Supplementary note: substitutions in a nanobody directed at a phage tail protein

The binder, a nanobody, covered a largely nonpolar surface of a phage tail protein, formed by the end of the target's last helix, the loop that follows it to the C-terminus, and parts of two nearby strands. What is called binding here was computed, as were all the structures; none of it was measured.

Target, phage tail protein: MMIAFYDNQPAKLEAVGNGSYVYRFNIQKVEKPATVEPSELASDDEAPVQEQWKCEEATVWAPLSSNKITETVITEKWDNNREQKLVNEFNAANLGMIGGAKSSEEAKAKIEAYKAYLSERATLKAQVDADCLEYGIL

Starting nanobody: DVQLVESGGGVVQPGGSLRLSCVASGYPFSDLLLGWYRQAPGKEREKVAHINSESDTHYADSAKGRFTISRDESKNTVYLQMNSLRPEDTAAYYCRAFHVPTVKIYWGQGTLVTVSS

This is the structural model for those sequences.
């Protein structure tokens, strides 16, 4: 997963020109400290800031589809090892193999982590579907 | 650049049918994702239906079961078959093309559909 910063609000979808595209999501305005000489900064004044746009990016190869973009983004955010760890710990927690009991706080934490993953994945899929629909990508 | 020419609009009674056509030129038709939008007076333009180069379709809830989008590669044309028309379908209907290689959107000038008794 690549985090990127831009001086101006970037497009959600951009053609690279080599048969690939950049899909951007979680685009949000952020502040960073302006680069100024120390002598220009008054002691009681708030530090100057510059506005930038932060986003997450994924490279998707043609042909574009909502499913292909979704699979690319999900796989970059949760690789196979990370996804398998979430599943394995969820199963172990439900079998009472974590923290000595299924009711332990450690087991409950693993169960909640898996639920959070499923919710976050569903939210991301919905966002990709909405963005694709805006372009007419199915 | 893409040029889009709509036709087939008109006045019909409730329950009637119309078929809209949009001829695309300027880019290879297979590079275009095509759609129909509509705008009623005083309202925002809204999606009606989309079709990709593989003929997969998506419909707005208001169009499902009544409208059918299709494309004819040999005529560079996208169609909207509108059945069981209602007064709330009264709008200017616009063809839209999304040119995938450049990520650019093009609009037609629209065709008026009026549904009234």
């Amino acid at each position: 997963m690549m985090i990127a910063f831009y001086d101006n609000q970037p497009a959600k979808l951009e053609a690279v020109g080599n048969g690939s595209y950049v899909y951007r999501f979680n685009i949000q305005k952020v502040e960073k400290p302006a680069t100024v000489e120390p002598s220009e900064l008054a002691s009681d004044d708030e530090a100057p800031v510059q506005e930038q746009w932060k986003c997450e990016e994924a490279t998707v190869w043609a042909p574009l589809s909502s499913n292909k973009i979704t699979e690319t983004v999900i796989t970059e955010k949760w690789d196979n090892n990370r996804e398998q760890k979430l599943v394995n710990e969820f199963n172990a927690a439900n079998l009472g193999m974590i923290g000595g009991a299924k009711s332990s706080e450690e087991a409950k934490a693993k169960i909640e982590a898996y639920k959070a993953y499923l919710s976050e994945r569903a939210t991301l899929k919905a966002q990709v579907d909405a963005d694709c629909l805006e372009y007419g990508i199915l | 650049d893409v040029q889009l020419v709509e036709s087939g609009g008109g006045v019909v009674q409730p329950g009637g049918s119309l078929r809209l056509s949009c001829v695309a030129s300027g880019y290879p038709f297979s590079d275009l994702l095509l759609g129909w939008y509509r705008q009623a007076p005083g309202k925002e333009r809204e999606k009606v239906a989309h079709i990709n180069s593989e003929s997969d379709t998506h419909y707005a809830d208001s169009a499902k079961g009544r409208f059918t989008i299709s494309r004819d590669e040999s005529k560079n044309t996208v169609y909207l078959q509108m059945n069981s028309l209602r007064p709330e379908d009264t709008a200017a209907y616009y063809c839209r093309a999304f040119h995938v290689p450049t990520v650019k959107i093009y609009w037609g000038q629209g065709t008026l559909v009026t549904v009234s008794s």

Residues were numbered sequentially along each chain, so the nanobody numbers do not follow an antibody scheme. In the starting model, binder residues Leu33 (CDR1) and Phe98 (CDR3) lay against target Ile137, and Phe98 also touched target Tyr135. In CDR2, His50 met target Gly136, Asn52 met Leu138, and His58 met Leu133 and Leu138; framework Lys47 also touched Leu133. In CDR3, the Arg96 side chain hydrogen-bonded to the backbone of target Glu134 and Tyr135, the Val100 backbone hydrogen-bonded to target Tyr21, and Val103 sat among target Leu13, Glu14, Ala15 and Tyr21. Each design below was compared with the parent sequence, the best found up to that point.

The first design carried isoleucine in place of Leu33 and tryptophan in place of Val103. Probably, this pair left the binder binding the target less tightly, according to the prediction. Leu33 had met target Ile137 and Val103 the strand residues, but neither replacement could be placed reliably. The much larger tryptophan may have fitted poorly, although the pair was not separated. The parent sequence stayed unchanged.

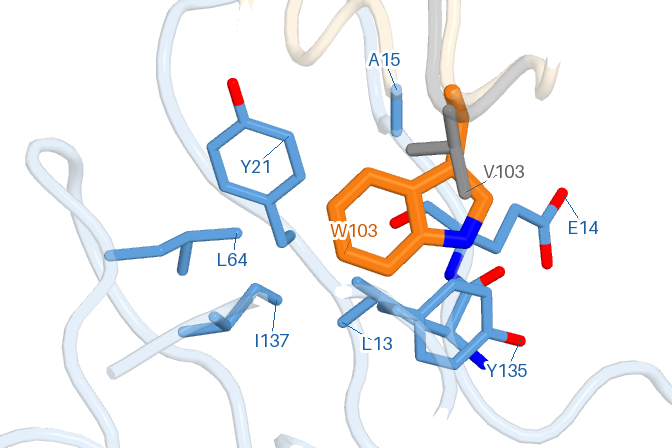
Tryptophan (orange) in place of Val103 (gray), overlaid on the parent pose, with target Leu13, Ala15, Tyr21 and Tyr135 among the residues in blue. These views use one predicted model apiece and draw its polar contacts as dashes; the text goes by what most predictions agree on, which may be fewer bonds.

The second design carried leucine in place of Phe98, in CDR3. For this substitution, predicted binding to the target was higher. Leu98 kept the contacts of the phenylalanine with target Tyr135 and Ile137, while the unchanged Val103 gained contact with Tyr135. The smaller, still nonpolar side chain possibly allowed a better fit. Leu98 was carried into the parent sequence.

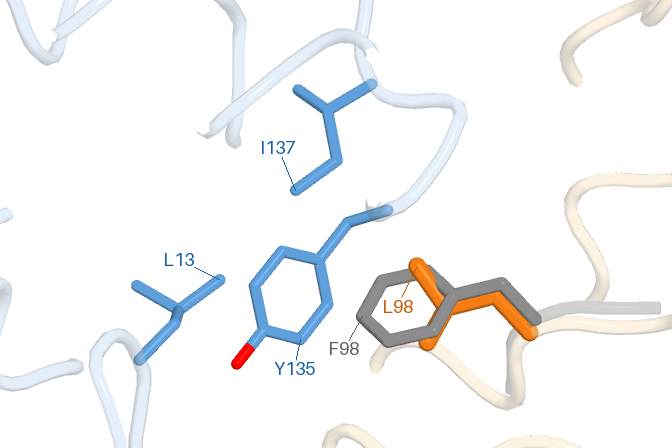
Leucine in place of Phe98, with target Leu13, Tyr135 and Ile137.

The third design carried tyrosine in place of Asp56 and phenylalanine in place of Val103. It seems that this pair, when placed in the parent sequence, was strongly unfavorable to predicted binding. Asp56, in CDR2, had made only slight contact with target Leu138, whereas Val103 had touched Leu13, Ala15, Tyr21 and Tyr135; neither new side chain was modelled with confidence. Added bulk at 103 is one possible cause, but the pair left the blame undivided. The parent sequence was retained.

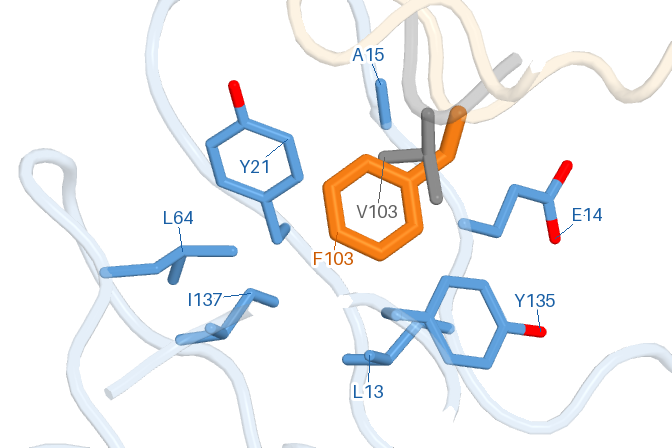
Phenylalanine in place of Val103, with target Leu13, Ala15, Tyr21 and Tyr135 among the residues drawn.

The fourth design carried leucine in place of His58, in CDR2. Its entry read, as a prediction, equivalent binder. His58 had touched target Leu133 and Leu138; Leu58 held only Leu138, while Val100 gained contact with target Leu64. The lost and gained contacts may roughly have offset each other. His58 stayed in the parent sequence.

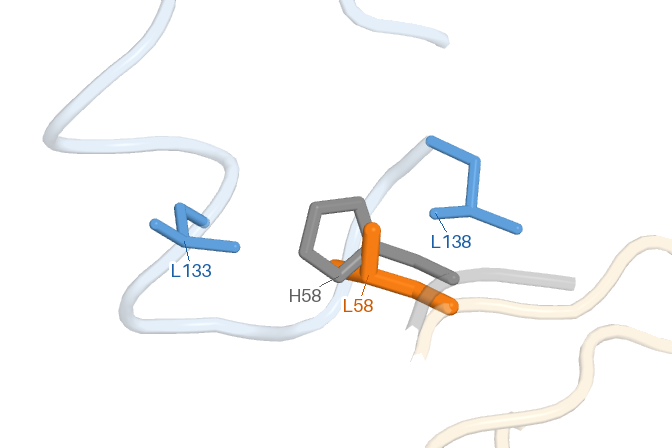
Leucine in place of His58, with target Leu133 and Leu138.

The fifth design carried serine in place of Thr102, in CDR3. The change was predicted to hurt binding. Both side chains made only a slight contact with target Ala15, so the contacts do not explain the loss; serine is smaller and less greasy than threonine, which may have mattered. Thr102 was kept.

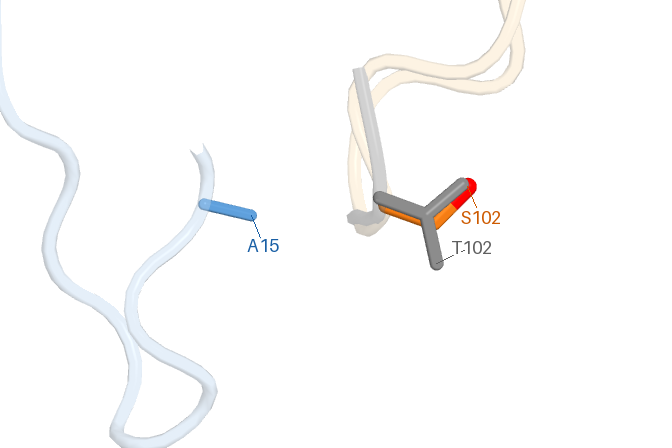
Serine in place of Thr102, with target Ala15.

The sixth design carried asparagine in place of Arg96 and phenylalanine in place of Leu98, both in CDR3. The computed verdict on this pair was greatly reduced binding. Arg96 had hydrogen-bonded through its side chain to the backbone of target Glu134 and Tyr135, and Leu98 had touched Tyr135 and Ile137; neither replacement settled into a dependable position. Asparagine is probably too short to stand in for arginine, though the share of each substitution is unknown. The parent sequence kept Arg96 and Leu98.

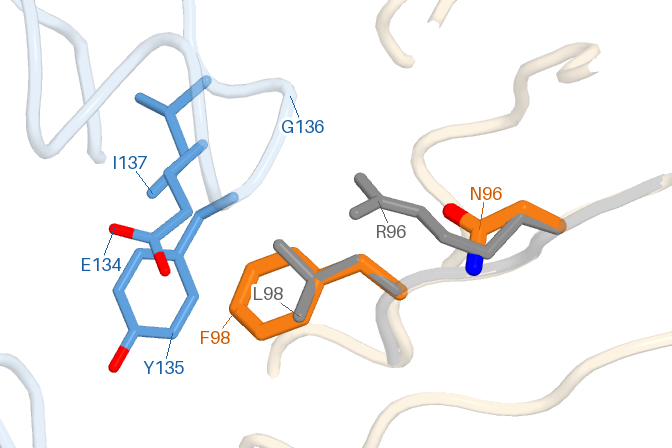
Asparagine in place of Arg96 and phenylalanine in place of Leu98, overlaid on the parent pose, with target Glu134, Tyr135, Gly136 and Ile137.

The seventh design carried isoleucine in place of Val100, in CDR3. Probably, this left the binder binding the target less tightly, in the model's estimate. The backbone hydrogen bond from residue 100 to target Tyr21 was present before and after, so the listed contacts give no reason for the decline. Val100 was retained.

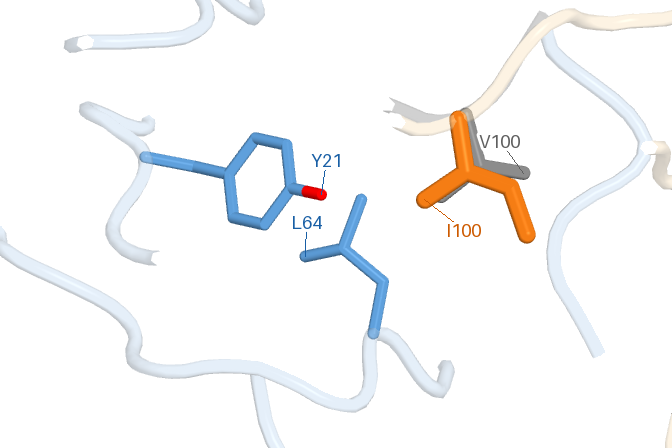
Isoleucine in place of Val100, with target Tyr21 and Leu64.

The eighth design carried methionine in place of Leu98 and leucine in place of Val100. For this pair, predicted binding to the target was higher. Met98 kept target Ile137 but gave up Tyr135, and the backbone hydrogen bond from residue 100 to Tyr21 persisted. The contacts do not account for the gain, and the two substitutions were not tested apart. Met98 and Leu100 both entered the parent sequence.

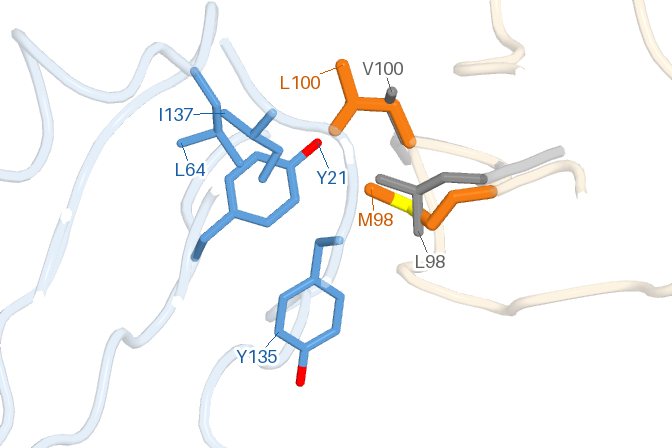
Methionine in place of Leu98 and leucine in place of Val100, with target Tyr21, Leu64, Tyr135 and Ile137.

The ninth design carried leucine in place of His58, now beside Met98 and Leu100. It seems that this substitution, when placed in the updated parent sequence, was unfavorable to predicted binding. Histidine and leucine both touched target Leu133 and Leu138, so the contacts leave the drop unexplained. His58 was kept.

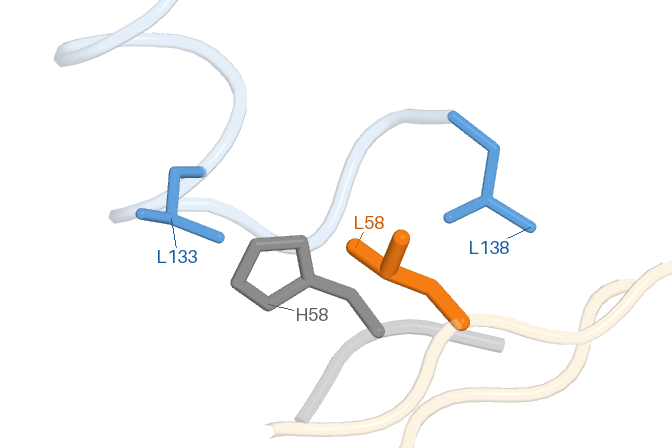
Leucine in place of His58 in the parent carrying Met98 and Leu100, with target Leu133 and Leu138.

The tenth design carried isoleucine in place of His50, in CDR2. Its entry read, as a prediction, improved binder. The His50 side chain had hydrogen-bonded to the backbone of target Leu133 and touched Gly136; Ile50 lost that bond, kept Gly136 and gained Leu138. A nonpolar side chain probably suits the greasy Leu138 better than histidine does. Ile50 was carried forward.

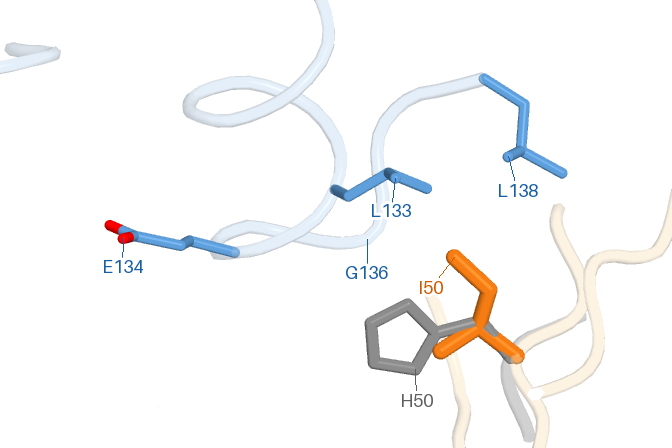
Isoleucine in place of His50, with target Leu133, Glu134, Gly136 and Leu138.

The eleventh design carried leucine in place of His58 and methionine in place of Arg96. The pair was predicted to hurt binding badly. The contacts of His58 with target Leu133 and Leu138, and the side-chain hydrogen bonds of Arg96 to the backbone of Glu134 and Tyr135, gave way to uncertain placements. Methionine cannot supply arginine's hydrogen bonds, which probably contributed, though the pair was not divided. The parent sequence did not change.

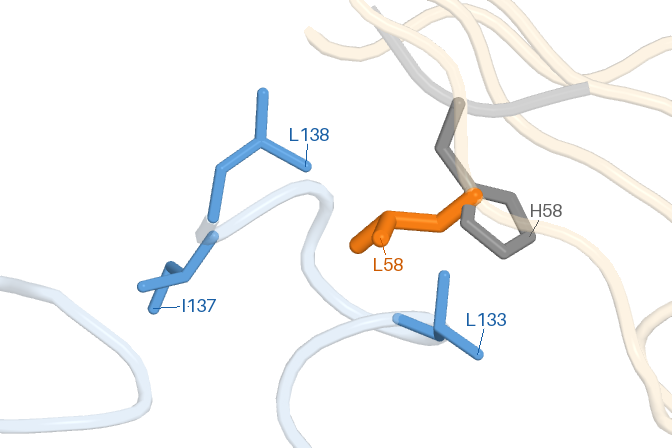
Leucine in place of His58, with target Leu133, Ile137 and Leu138.

The twelfth design carried histidine in place of Ile50 and tyrosine in place of Ser53, both in CDR2. The computed verdict on this pair was greatly reduced binding. His50 kept target Gly136 but lost Leu138, while residue 53 had no lasting target contact in either form. The lost nonpolar contact may be part of the cause, with any effect of Tyr53 unresolved. Ile50 and Ser53 stayed.

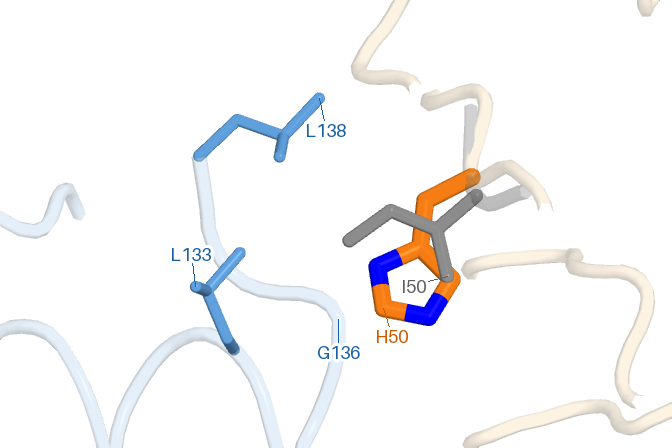
Histidine in place of Ile50, with target Leu133, Gly136 and Leu138.

The thirteenth design carried isoleucine in place of His58 and leucine in place of Met98. Probably, this pair left the binder binding the target far less tightly, by the same kind of prediction. Yet Ile58 kept target Leu133 and Leu138, Leu98 touched Tyr135 as well as Ile137, and Lys47 and Asn52 gained contacts with Leu133 and Leu138 respectively. The contacts therefore do not explain the result. His58 and Met98 were retained.

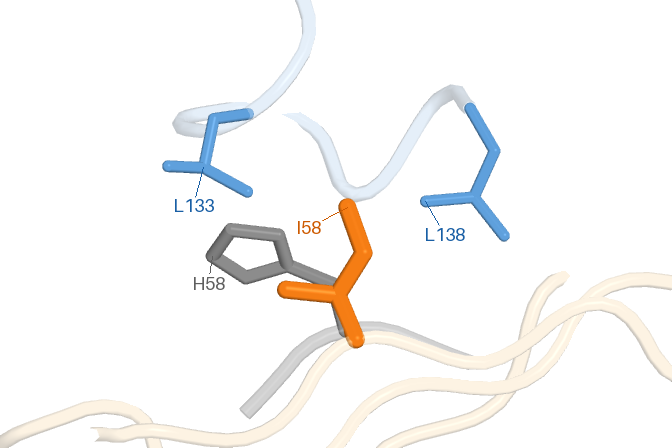
Isoleucine in place of His58, with target Leu133 and Leu138.

The fourteenth design carried leucine in place of His58, this time beside Ile50. For this substitution, predicted binding to the target was steady. Leu58 kept target Leu138 but lost Leu133, a loss that evidently cost little in the prediction. The parent sequence kept His58.

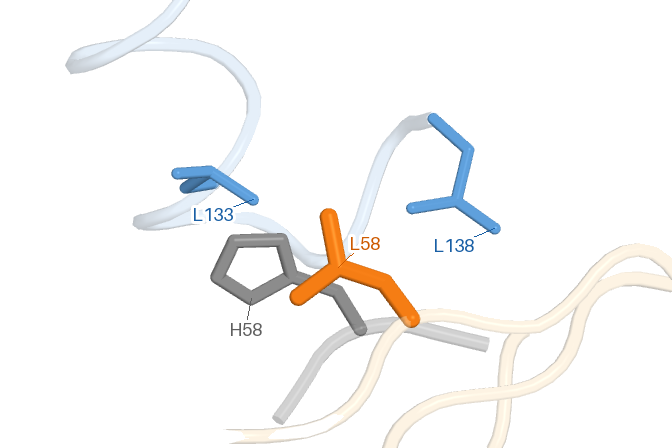
Leucine in place of His58 in the parent carrying Ile50, with target Leu133 and Leu138.

The fifteenth design carried lysine in place of Leu33 and asparagine in place of Leu100. It seems that this pair, when placed in the parent sequence, was strongly unfavorable to predicted binding. Leu33 had touched target Gly136 and Ile137, and Leu100 had made its backbone hydrogen bond to Tyr21; neither replacement held a trustworthy position. A charged lysine is probably ill suited to nonpolar Ile137, but the effects were not separated. Leu33 and Leu100 stayed.

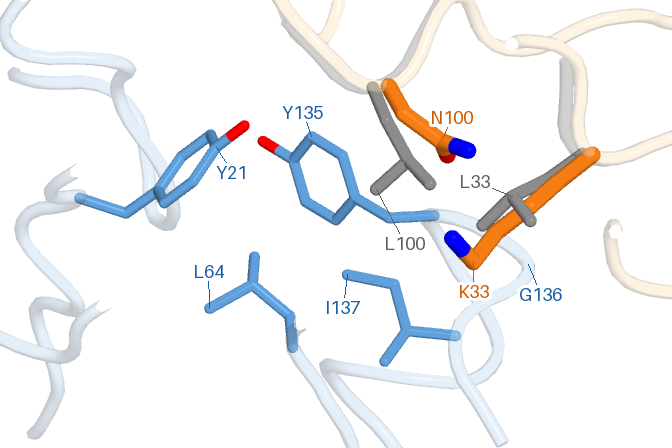
Lysine in place of Leu33 and asparagine in place of Leu100, with target Tyr21, Leu64, Tyr135, Gly136 and Ile137.

The sixteenth design carried phenylalanine in place of Leu33 and valine in place of Leu100. Its entry read, as a prediction, improved binder. Phe33 kept target Ile137 but released Gly136; Val100 kept the backbone hydrogen bond to Tyr21 and added contact with Leu64. The broad, nonpolar phenylalanine may suit Ile137, though the gain belongs to the pair. Both substitutions were carried forward.

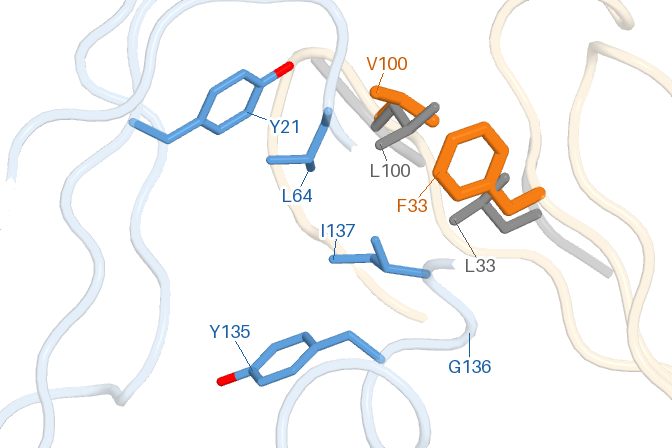
Phenylalanine in place of Leu33 and valine in place of Leu100, with target Tyr21, Leu64, Tyr135, Gly136 and Ile137.

This sixteenth design was the best overall, and its binding was predicted to be far better than that of the starting nanobody. It differed from the start at three positions, Phe33, Ile50 and Met98, since residue 100 had returned to valine.

Best nanobody: DVQLVESGGGVVQPGGSLRLSCVASGYPFSDLFLGWYRQAPGKEREKVAIINSESDTHYADSAKGRFTISRDESKNTVYLQMNSLRPEDTAAYYCRAMHVPTVKIYWGQGTLVTVSS

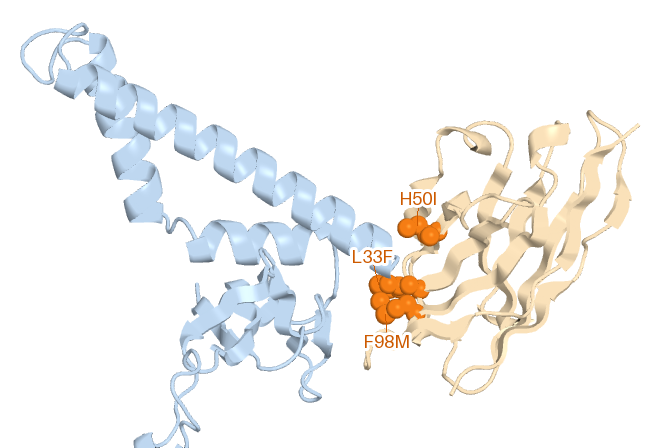
The whole complex, with the target in pale blue, the binder in pale orange, and the side chains that differ from the start as orange spheres.

Taken together, the predictions favor a binder that meets the target's C-terminal loop with nonpolar side chains and keeps arginine beside the end of the helix. At position 50, isoleucine against target Gly136 and Leu138 was favored over histidine, the clearest single lesson. At 98, leucine was favored over phenylalanine; methionine did well too, but only alongside another change. At 33, a nonpolar residue facing Ile137 appears suitable, with phenylalanine favored in a pair and lysine best avoided. Arg96 should be kept for its side-chain hydrogen bonds to the backbone of Glu134 and Tyr135, since both designs lacking it fared far worse, albeit with second substitutions present. Position 100 needs its backbone hydrogen bond to Tyr21; valine served well, isoleucine did not, and leucine and asparagine were tried only in pairs. Val103 is best left small among Leu13, Ala15, Tyr21 and Tyr135, as both designs with larger aromatic residues there lost ground, again in pairs. His58 can stay: leucine ranged from neutral to harmful. Thr102 is also better kept than exchanged for serine. More contacts did not always mean better predicted binding, so a contact list alone is an incomplete guide to this surface.